Fitting a helical minibinder to a DUF2218 protein

A protein surface made of beta strands and loops poses an awkward chemical problem when greasy, polar and charged side chains lie close together. A partner has to cover the hydrophobic groups without cutting the polar ones off from water, unless it offers them something in return. Such is the site on this target, a DUF2218 domain-containing protein from Actinomycetes.

The target sequence, which may be one domain of the protein: MTTVYGVIVTDRPERYAKQLAQHWAAKSTVTELEGGAVQIEMSPDAVTVLRPQPGELQVEASSAEFGDVVKRHLERFGTRDELALTWIGD

The starting design, a helical minibinder of 68 residues: NEEDEKEFAKFRDFIIALASGKIKLSESELESEFKELVKAFKSASPENKRKFFQLALKFKRFLRALKQ

A model of the two together, with the target as the first chain:
Amino acid sequence: MTTVYGVIVTDRPERYAKQLAQHWAAKSTVTELEGGAVQIEMSPDAVTVLRPQPGELQVEASSAEFGDVVKRHLERFGTRDELALTWIGD
Amino acid sequence: NEEDEKEFAKFRDFIIALASGKIKLSESELESEFKELVKAFKSASPENKRKFFQLALKFKRFLRALKQ
Repeated sequence: MTTVYGVIVTDRPERYAKQLAQHWAAKSTVTELEGGAVQIEMSPDAVTVLRPQPGELQVEASSAEFGDVVKRHLERFGTRDELALTWIGD
Repeated sequence: NEEDEKEFAKFRDFIIALASGKIKLSESELESEFKELVKAFKSASPENKRKFFQLALKFKRFLRALKQ
């Protein structure tokens, strides 16, 4: 299991974090963390943490496979903003 | 672990020196140093990966600012 770490440059990081959490609310356990961050657990092997920061959304995912799922969803939600999630050390 | 802490401090101090203007490197030297930081991130123990990630993001922001 290898956690992946990435970033999306956006002026609306809180909006997209909330949108993903709401999208999966019926199928996941959503936990609010310090600093406005949110953890979304779909299963023990499919967990993501979204951390809004000034001008960006920082994303962690429990695996590359689930990270790709998270990436596809966030990029679809932010098509107008041309969101692009970049994984560090991919 | 102790190796991760040494590597982190090295890169942290290096980035501070770059940002303050105390050292200046060519674009190719900066790219090489960024690649070394990414290697350190990949090699870091699980409990230390997030702090190397944050440092890598700081370096990326510095590199982006230079191109503007």

All structures and binding effects here are computed and would need testing in the laboratory.

At the start, the binder meets the target with its second and third helices. Each trial makes one or more replacements in the current lead, meaning the best binder so far, and is judged against it.

Problem: What does p.Arg61Leu do in the binder's third helix?

Solution: The modelled interaction gets much weaker. Binder Arg61 forms a salt bridge with Glu56 on a target strand, and with leucine there, no reliable binding arrangement emerges. Leucine is shorter and uncharged, so the likely cost is leaving that carboxylate without its partner.

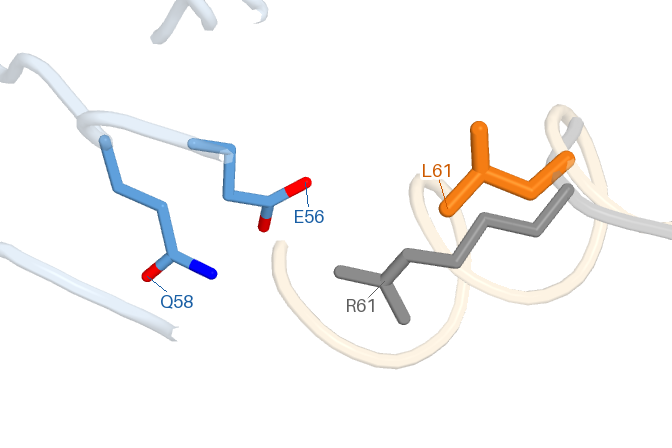
Close-up of p.Arg61Leu, with the old side chain in gray, the new one in orange, and target Glu56 and Gln58 in blue. These views use one predicted model apiece and draw its polar contacts as dashes; a bond that most other predictions lack is treated as absent in the text.

Problem: How does p.Phe53Leu/p.Lys60Gln fare on the same helix?

Solution: It comes out far behind in the prediction. Binder Phe53 lies across target Tyr5, Gly6, Gln58 and Ile88, while Lys60 only grazes target Thr86 and Ile88. The variant cannot be placed with confidence. Losing the broad ring seems the likelier cause, though this trial cannot separate the replacements.

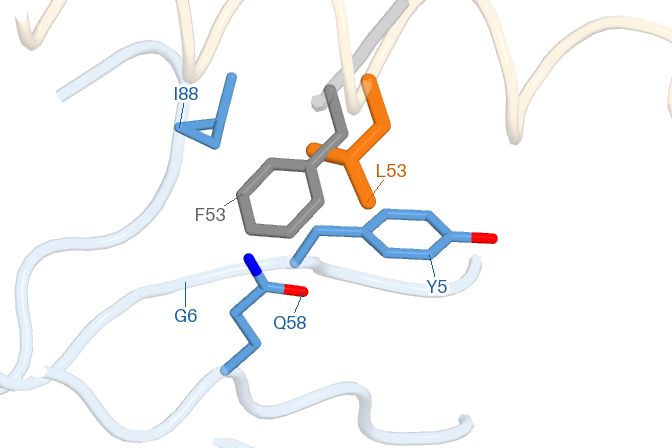
The p.Phe53Leu replacement beside target Tyr5, Gly6, Gln58 and Ile88.

Problem: What happens when p.Gln54Asn shortens a third-helix amide?

Solution: The variant is predicted to bind more weakly. Binder Gln54 makes a hydrogen bond to target Gln58, whereas the asparagine version has no dependable docking. With one methylene fewer, the same amide may fall short of its partner or suit the helix less well.

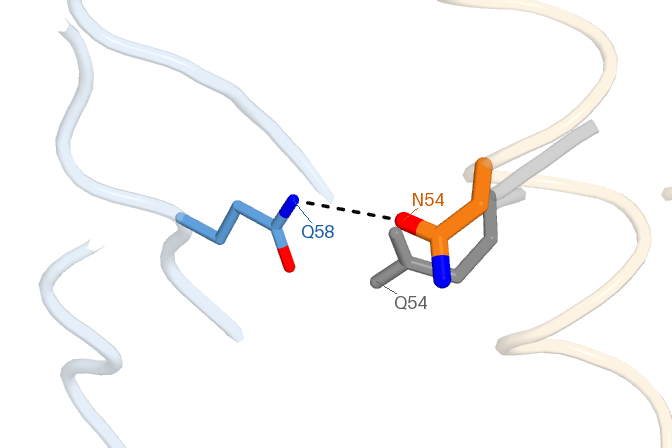
The p.Gln54Asn replacement with target Gln58.

Problem: In the second helix, what is the effect of p.Phe41Val?

Solution: It is predicted to be strongly deleterious. Binder Phe41 rests against both Tyr5 on a target strand and Ile88 in a target loop. With valine, the binder's position becomes uncertain, plausibly because a small, branched side chain cannot span that distance.

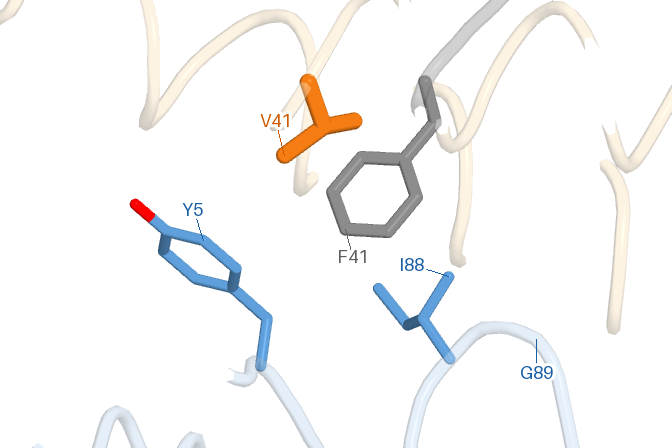
The p.Phe41Val replacement with target Tyr5, Ile88 and Gly89.

Problem: What follows from adding a hydroxyl in the second helix with p.Phe34Tyr?

Solution: The modelled interaction gets stronger, and this variant becomes the current lead. Binder Phe34 has no persistent contact with the target, while Tyr34 just brushes target Ile88. So light a touch does not really explain the gain.

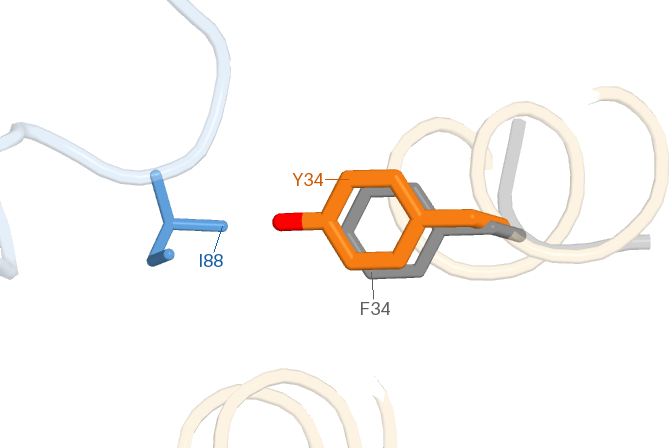
The p.Phe34Tyr replacement with target Ile88.

Problem: How does the current lead respond to p.Phe53Val?

Solution: It falls behind in the prediction. Where binder Phe53 covers target Tyr5, Gly6, Gln58 and Ile88, valine reaches only Tyr5. Binder Lys49 and Arg50 also lose their hold on that tyrosine, and the hydrogen bond from binder Gln54 to target Gln58 disappears. Binder Arg64 picks up target Val9 and a salt bridge to Glu56, evidently too little to compensate. The ring appears to help seat the whole helix.

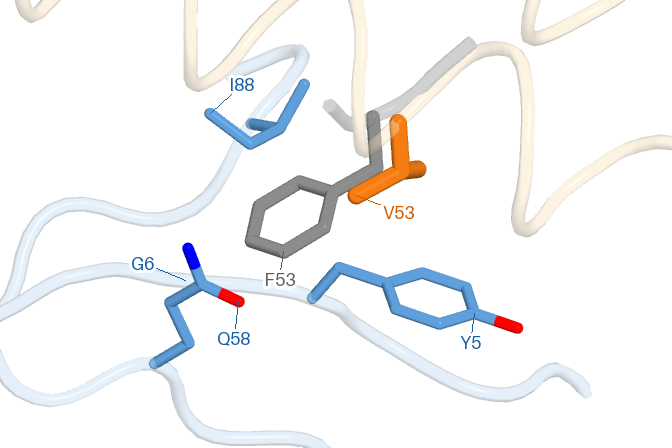
The p.Phe53Val replacement among target Tyr5, Gly6, Gln58 and Ile88.

Problem: What does a larger third-helix side chain, p.Ala56Leu, bring?

Solution: Predicted binding weakens. Binder Ala56 makes only glancing contact with target Ile88, and the leucine variant settles into no clear position. There may be too little room for the added bulk.

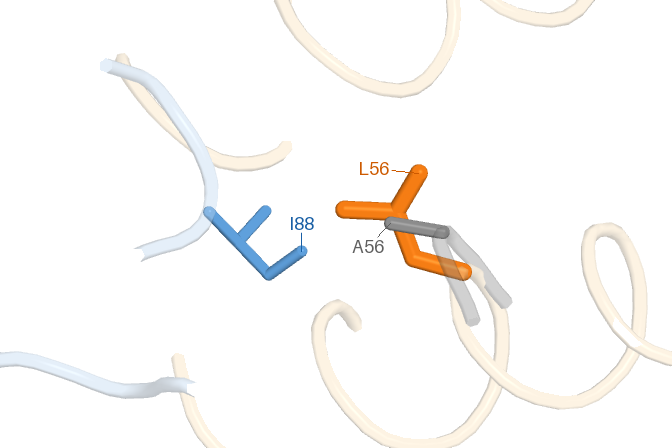
The p.Ala56Leu replacement next to target Ile88.

Problem: What comes of p.Leu57Met/p.Lys60Gln in the third helix?

Solution: This variant is predicted to bind much more tightly and becomes the current lead. In the previous lead, binder Leu57 sits against target Val7 and Gln58. Methionine keeps those contacts and also reaches Ile88, probably helped by its longer, flexible chain. Binder Gln60 still skims target Val7 but drops the lysine's faint contacts with Thr86 and Ile88.

Elsewhere, binder Val38, Arg61 and Arg64 now nestle against target Ile88, Glu56 and Val9, respectively. Binder Gln54 loses its hydrogen bond to target Gln58, so that bond seems dispensable in this setting. From this trial alone, the credit belongs to the pair.

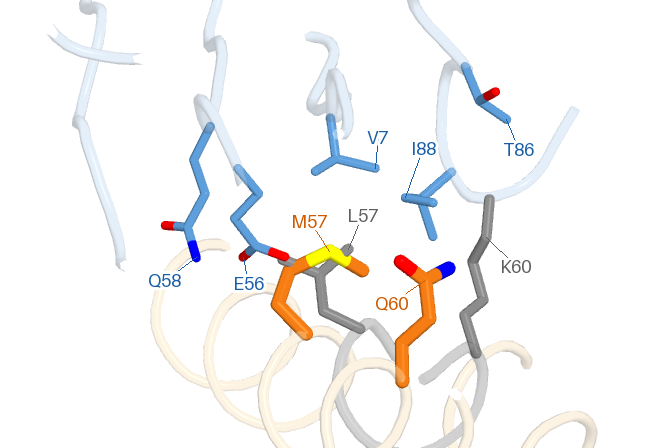
The p.Leu57Met/p.Lys60Gln replacements with target Val7, Glu56, Gln58, Thr86 and Ile88.

Problem: How does p.Tyr34Val/p.Val38Thr/p.Phe53Asp/p.Arg64Met play out across the second and third helices?

Solution: The combination is predicted to be highly deleterious, and no convincing complex forms in the model. In the current lead, binder Tyr34, Val38 and Phe53 all touch target Ile88 to some degree, and Arg64 pairs with target Glu56. Putting a carboxylate on a largely nonpolar patch while removing a salt bridge is probably costly, but the individual shares are unknown.

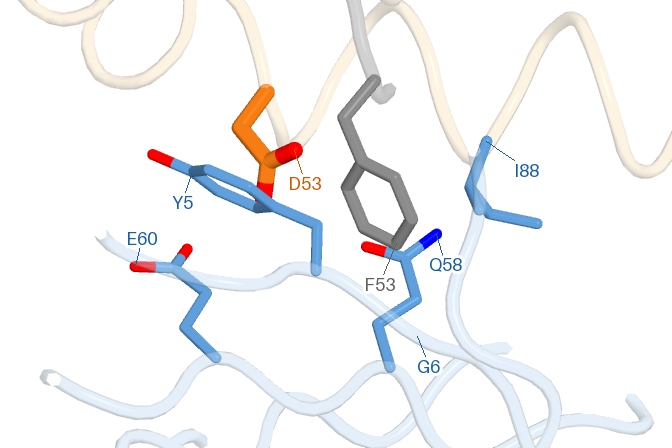
The p.Phe53Asp replacement, with the variant laid onto the earlier design's pose, near target Tyr5, Gly6, Gln58, Glu60 and Ile88.

Problem: What about p.Val38Ala/p.Phe53Ile, which keeps both positions nonpolar?

Solution: The modelled interaction becomes far weaker. Binder Val38 and Phe53 approach target Ile88 from different helices, and the variant has no trustworthy placement. Both new side chains are smaller, suggesting that hydrophobicity needs the appropriate size and shape to be useful here.

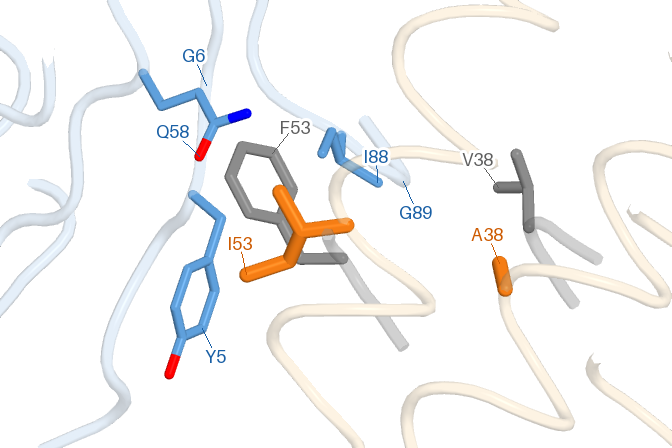
The p.Val38Ala/p.Phe53Ile replacements with target Tyr5, Gly6, Gln58, Ile88 and Gly89.

Problem: Where does p.Phe41Ile/p.Phe53Ile/p.Arg61Gln/p.Arg64Met leave the binder?

Solution: Far behind the current lead in the prediction, with its docking unresolved. The binder gives up the rings that meet target Tyr5 and Ile88, along with the positive charges facing target Glu56. Either loss could account for the result.

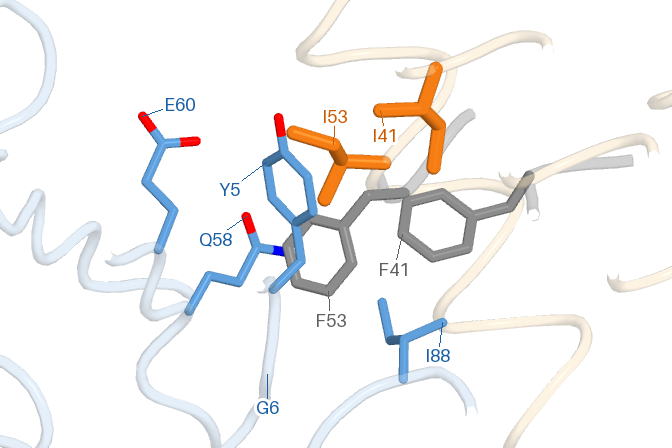
The p.Phe41Ile/p.Phe53Ile replacements with target Tyr5, Gly6, Gln58, Glu60 and Ile88.

Problem: What happens if p.Met57Leu restores leucine while binder Gln60 stays?

Solution: The reversion is predicted to bind more weakly. Leucine retains target Val7 and Gln58 but lets go of Ile88. The packing gained earlier by binder Val38, Arg61 and Arg64 goes too, although binder Gln54 recovers its hydrogen bond to target Gln58. This isolates a contribution from Met57, which seems to alter the fit well beyond its own position.

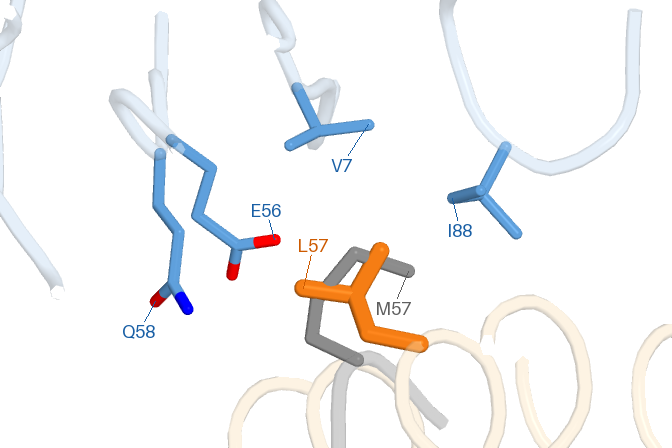
The p.Met57Leu replacement with target Val7, Glu56, Gln58 and Ile88.

Problem: What is the result of p.Phe41Asp/p.Phe53Leu/p.Gln60Leu/p.Arg64Tyr?

Solution: Predicted binding drops sharply, and the model finds no reliable fit. The binder's rings against target Tyr5 and Ile88 are gone, as is the charge that lets Arg64 pair with target Glu56. Binder Gln60 has only a marginal contact with target Val7, so the other replacements are the more plausible causes.

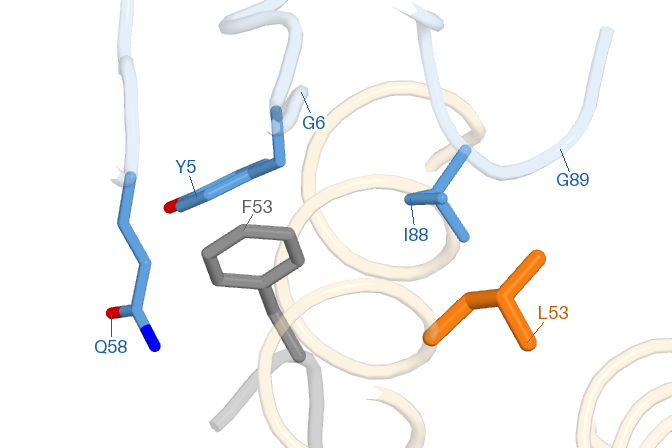
The p.Phe53Leu replacement, with the variant superimposed on the earlier design's pose, near target Tyr5, Gly6, Gln58, Ile88 and Gly89.

Problem: How does p.Asn1Ser/p.Ser28Ala/p.Met57Leu/p.Leu63Ile compare?

Solution: It comes out behind in the prediction. Binder positions 1, 28 and 63, at the chain's start and in the second and third helices, make no lasting target contact before or after. Leu57 again misses target Ile88, and the surrounding contacts shift just as they do with p.Met57Leu alone, which points to that replacement.

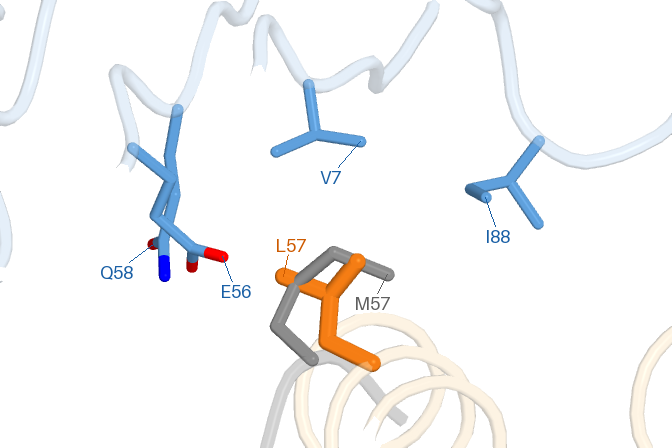
The p.Met57Leu replacement in this variant, with target Val7, Glu56, Gln58 and Ile88.

Problem: What does p.Glu7Asp/p.Ile15Val do in the first helix?

Solution: It is predicted to be roughly neutral, and the current lead stays. Each replacement trims a binder side chain while keeping its character. Neither position engages the target steadily in either form, which fits the lack of effect.

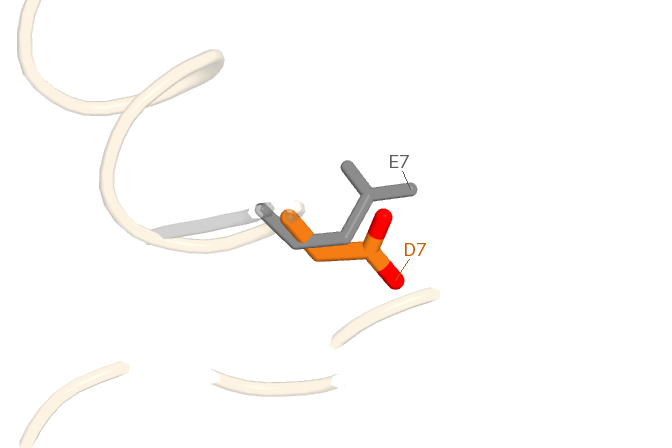
The p.Glu7Asp replacement, with no target residue close enough to draw.

Problem: What happens to the third helix with p.Arg50Thr/p.Gln60Trp/p.Arg61Ile/p.Arg64Phe?

Solution: The modelled interaction weakens greatly, leaving no well-defined complex. Binder Arg50 leans on target Tyr5 and Arg51 and, despite the nearby like charge, forms a salt bridge with target Glu60. Binder Arg61 and Arg64 pair with target Glu56. These charges all vanish, and new hydrophobic bulk, including tryptophan at a position near target Val7, apparently cannot stand in for them.

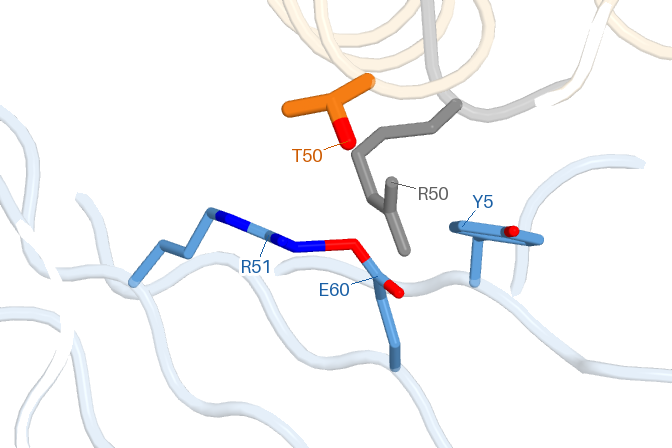
The p.Arg50Thr replacement with target Tyr5, Arg51 and Glu60.

Problem: How does p.Arg50Tyr/p.Phe53Leu/p.Met57Ile/p.Arg64Asn perform?

Solution: It is predicted to bind far more weakly, and its placement is uncertain. The replacements run along the contact face of the third helix, removing charges that meet target Glu60 and Glu56 and reshaping the side chains over target Tyr5, Val7 and Ile88. No single one can be blamed.

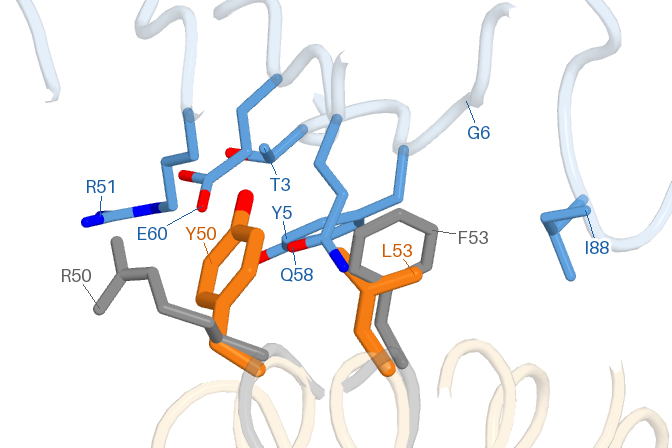
The p.Arg50Tyr/p.Phe53Leu replacements, with the variant laid onto the earlier design's pose, near target Thr3, Tyr5, Gly6, Arg51, Gln58, Glu60 and Ile88.

Problem: What is the effect of p.Ile16Ala/p.Glu27Leu/p.Glu33Gln/p.Lys39Glu in the first and second helices?

Solution: It comes out ahead in the prediction and becomes the current lead. None of these binder positions holds a steady target contact before or after, so the contacts do not explain the gain. An effect on the binder's own fold is possible but unproven.

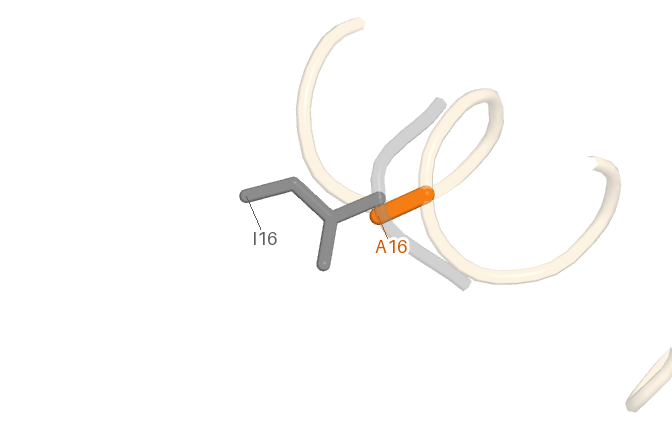
The p.Ile16Ala replacement, with no target residue near enough to be shown.

That variant is the best design overall and is predicted to bind much more tightly than the start. It carries p.Ile16Ala/p.Glu27Leu/p.Glu33Gln/p.Phe34Tyr/p.Lys39Glu/p.Leu57Met/p.Lys60Gln.

Its sequence: NEEDEKEFAKFRDFIAALASGKIKLSLSELESQYKELVEAFKSASPENKRKFFQLAMKFQRFLRALKQ

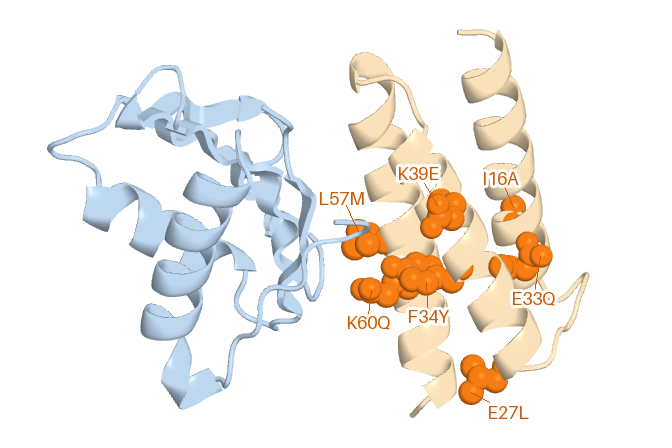
The whole final complex, with the target in pale blue, the binder in pale orange, and side chains that differ from the start as orange spheres.

For this target, the predictions favor a hydrophobic center built around its Tyr5, Val7 and Ile88. Binder positions 41 and 53 do best with phenylalanine among the residues tried, perhaps because flat rings cover the surface well, including the space over target Gly6. At binder position 57, flexible methionine is preferred to leucine. Binder Val38, Lys42 and Lys49 complete the patch against target Ile88, Gly89 and Tyr5, respectively, and tyrosine is favored over phenylalanine at binder position 34.

Around that center, the predictions favor long, positively charged side chains: binder Arg50 for target Glu60, and binder Arg61 and Arg64 for target Glu56. The evidence is most direct for Arg61, the only one replaced on its own. They argue against stripping those charges, exchanging the central rings for smaller or acidic side chains, enlarging binder Ala56 to leucine, or shortening binder Gln54 to asparagine.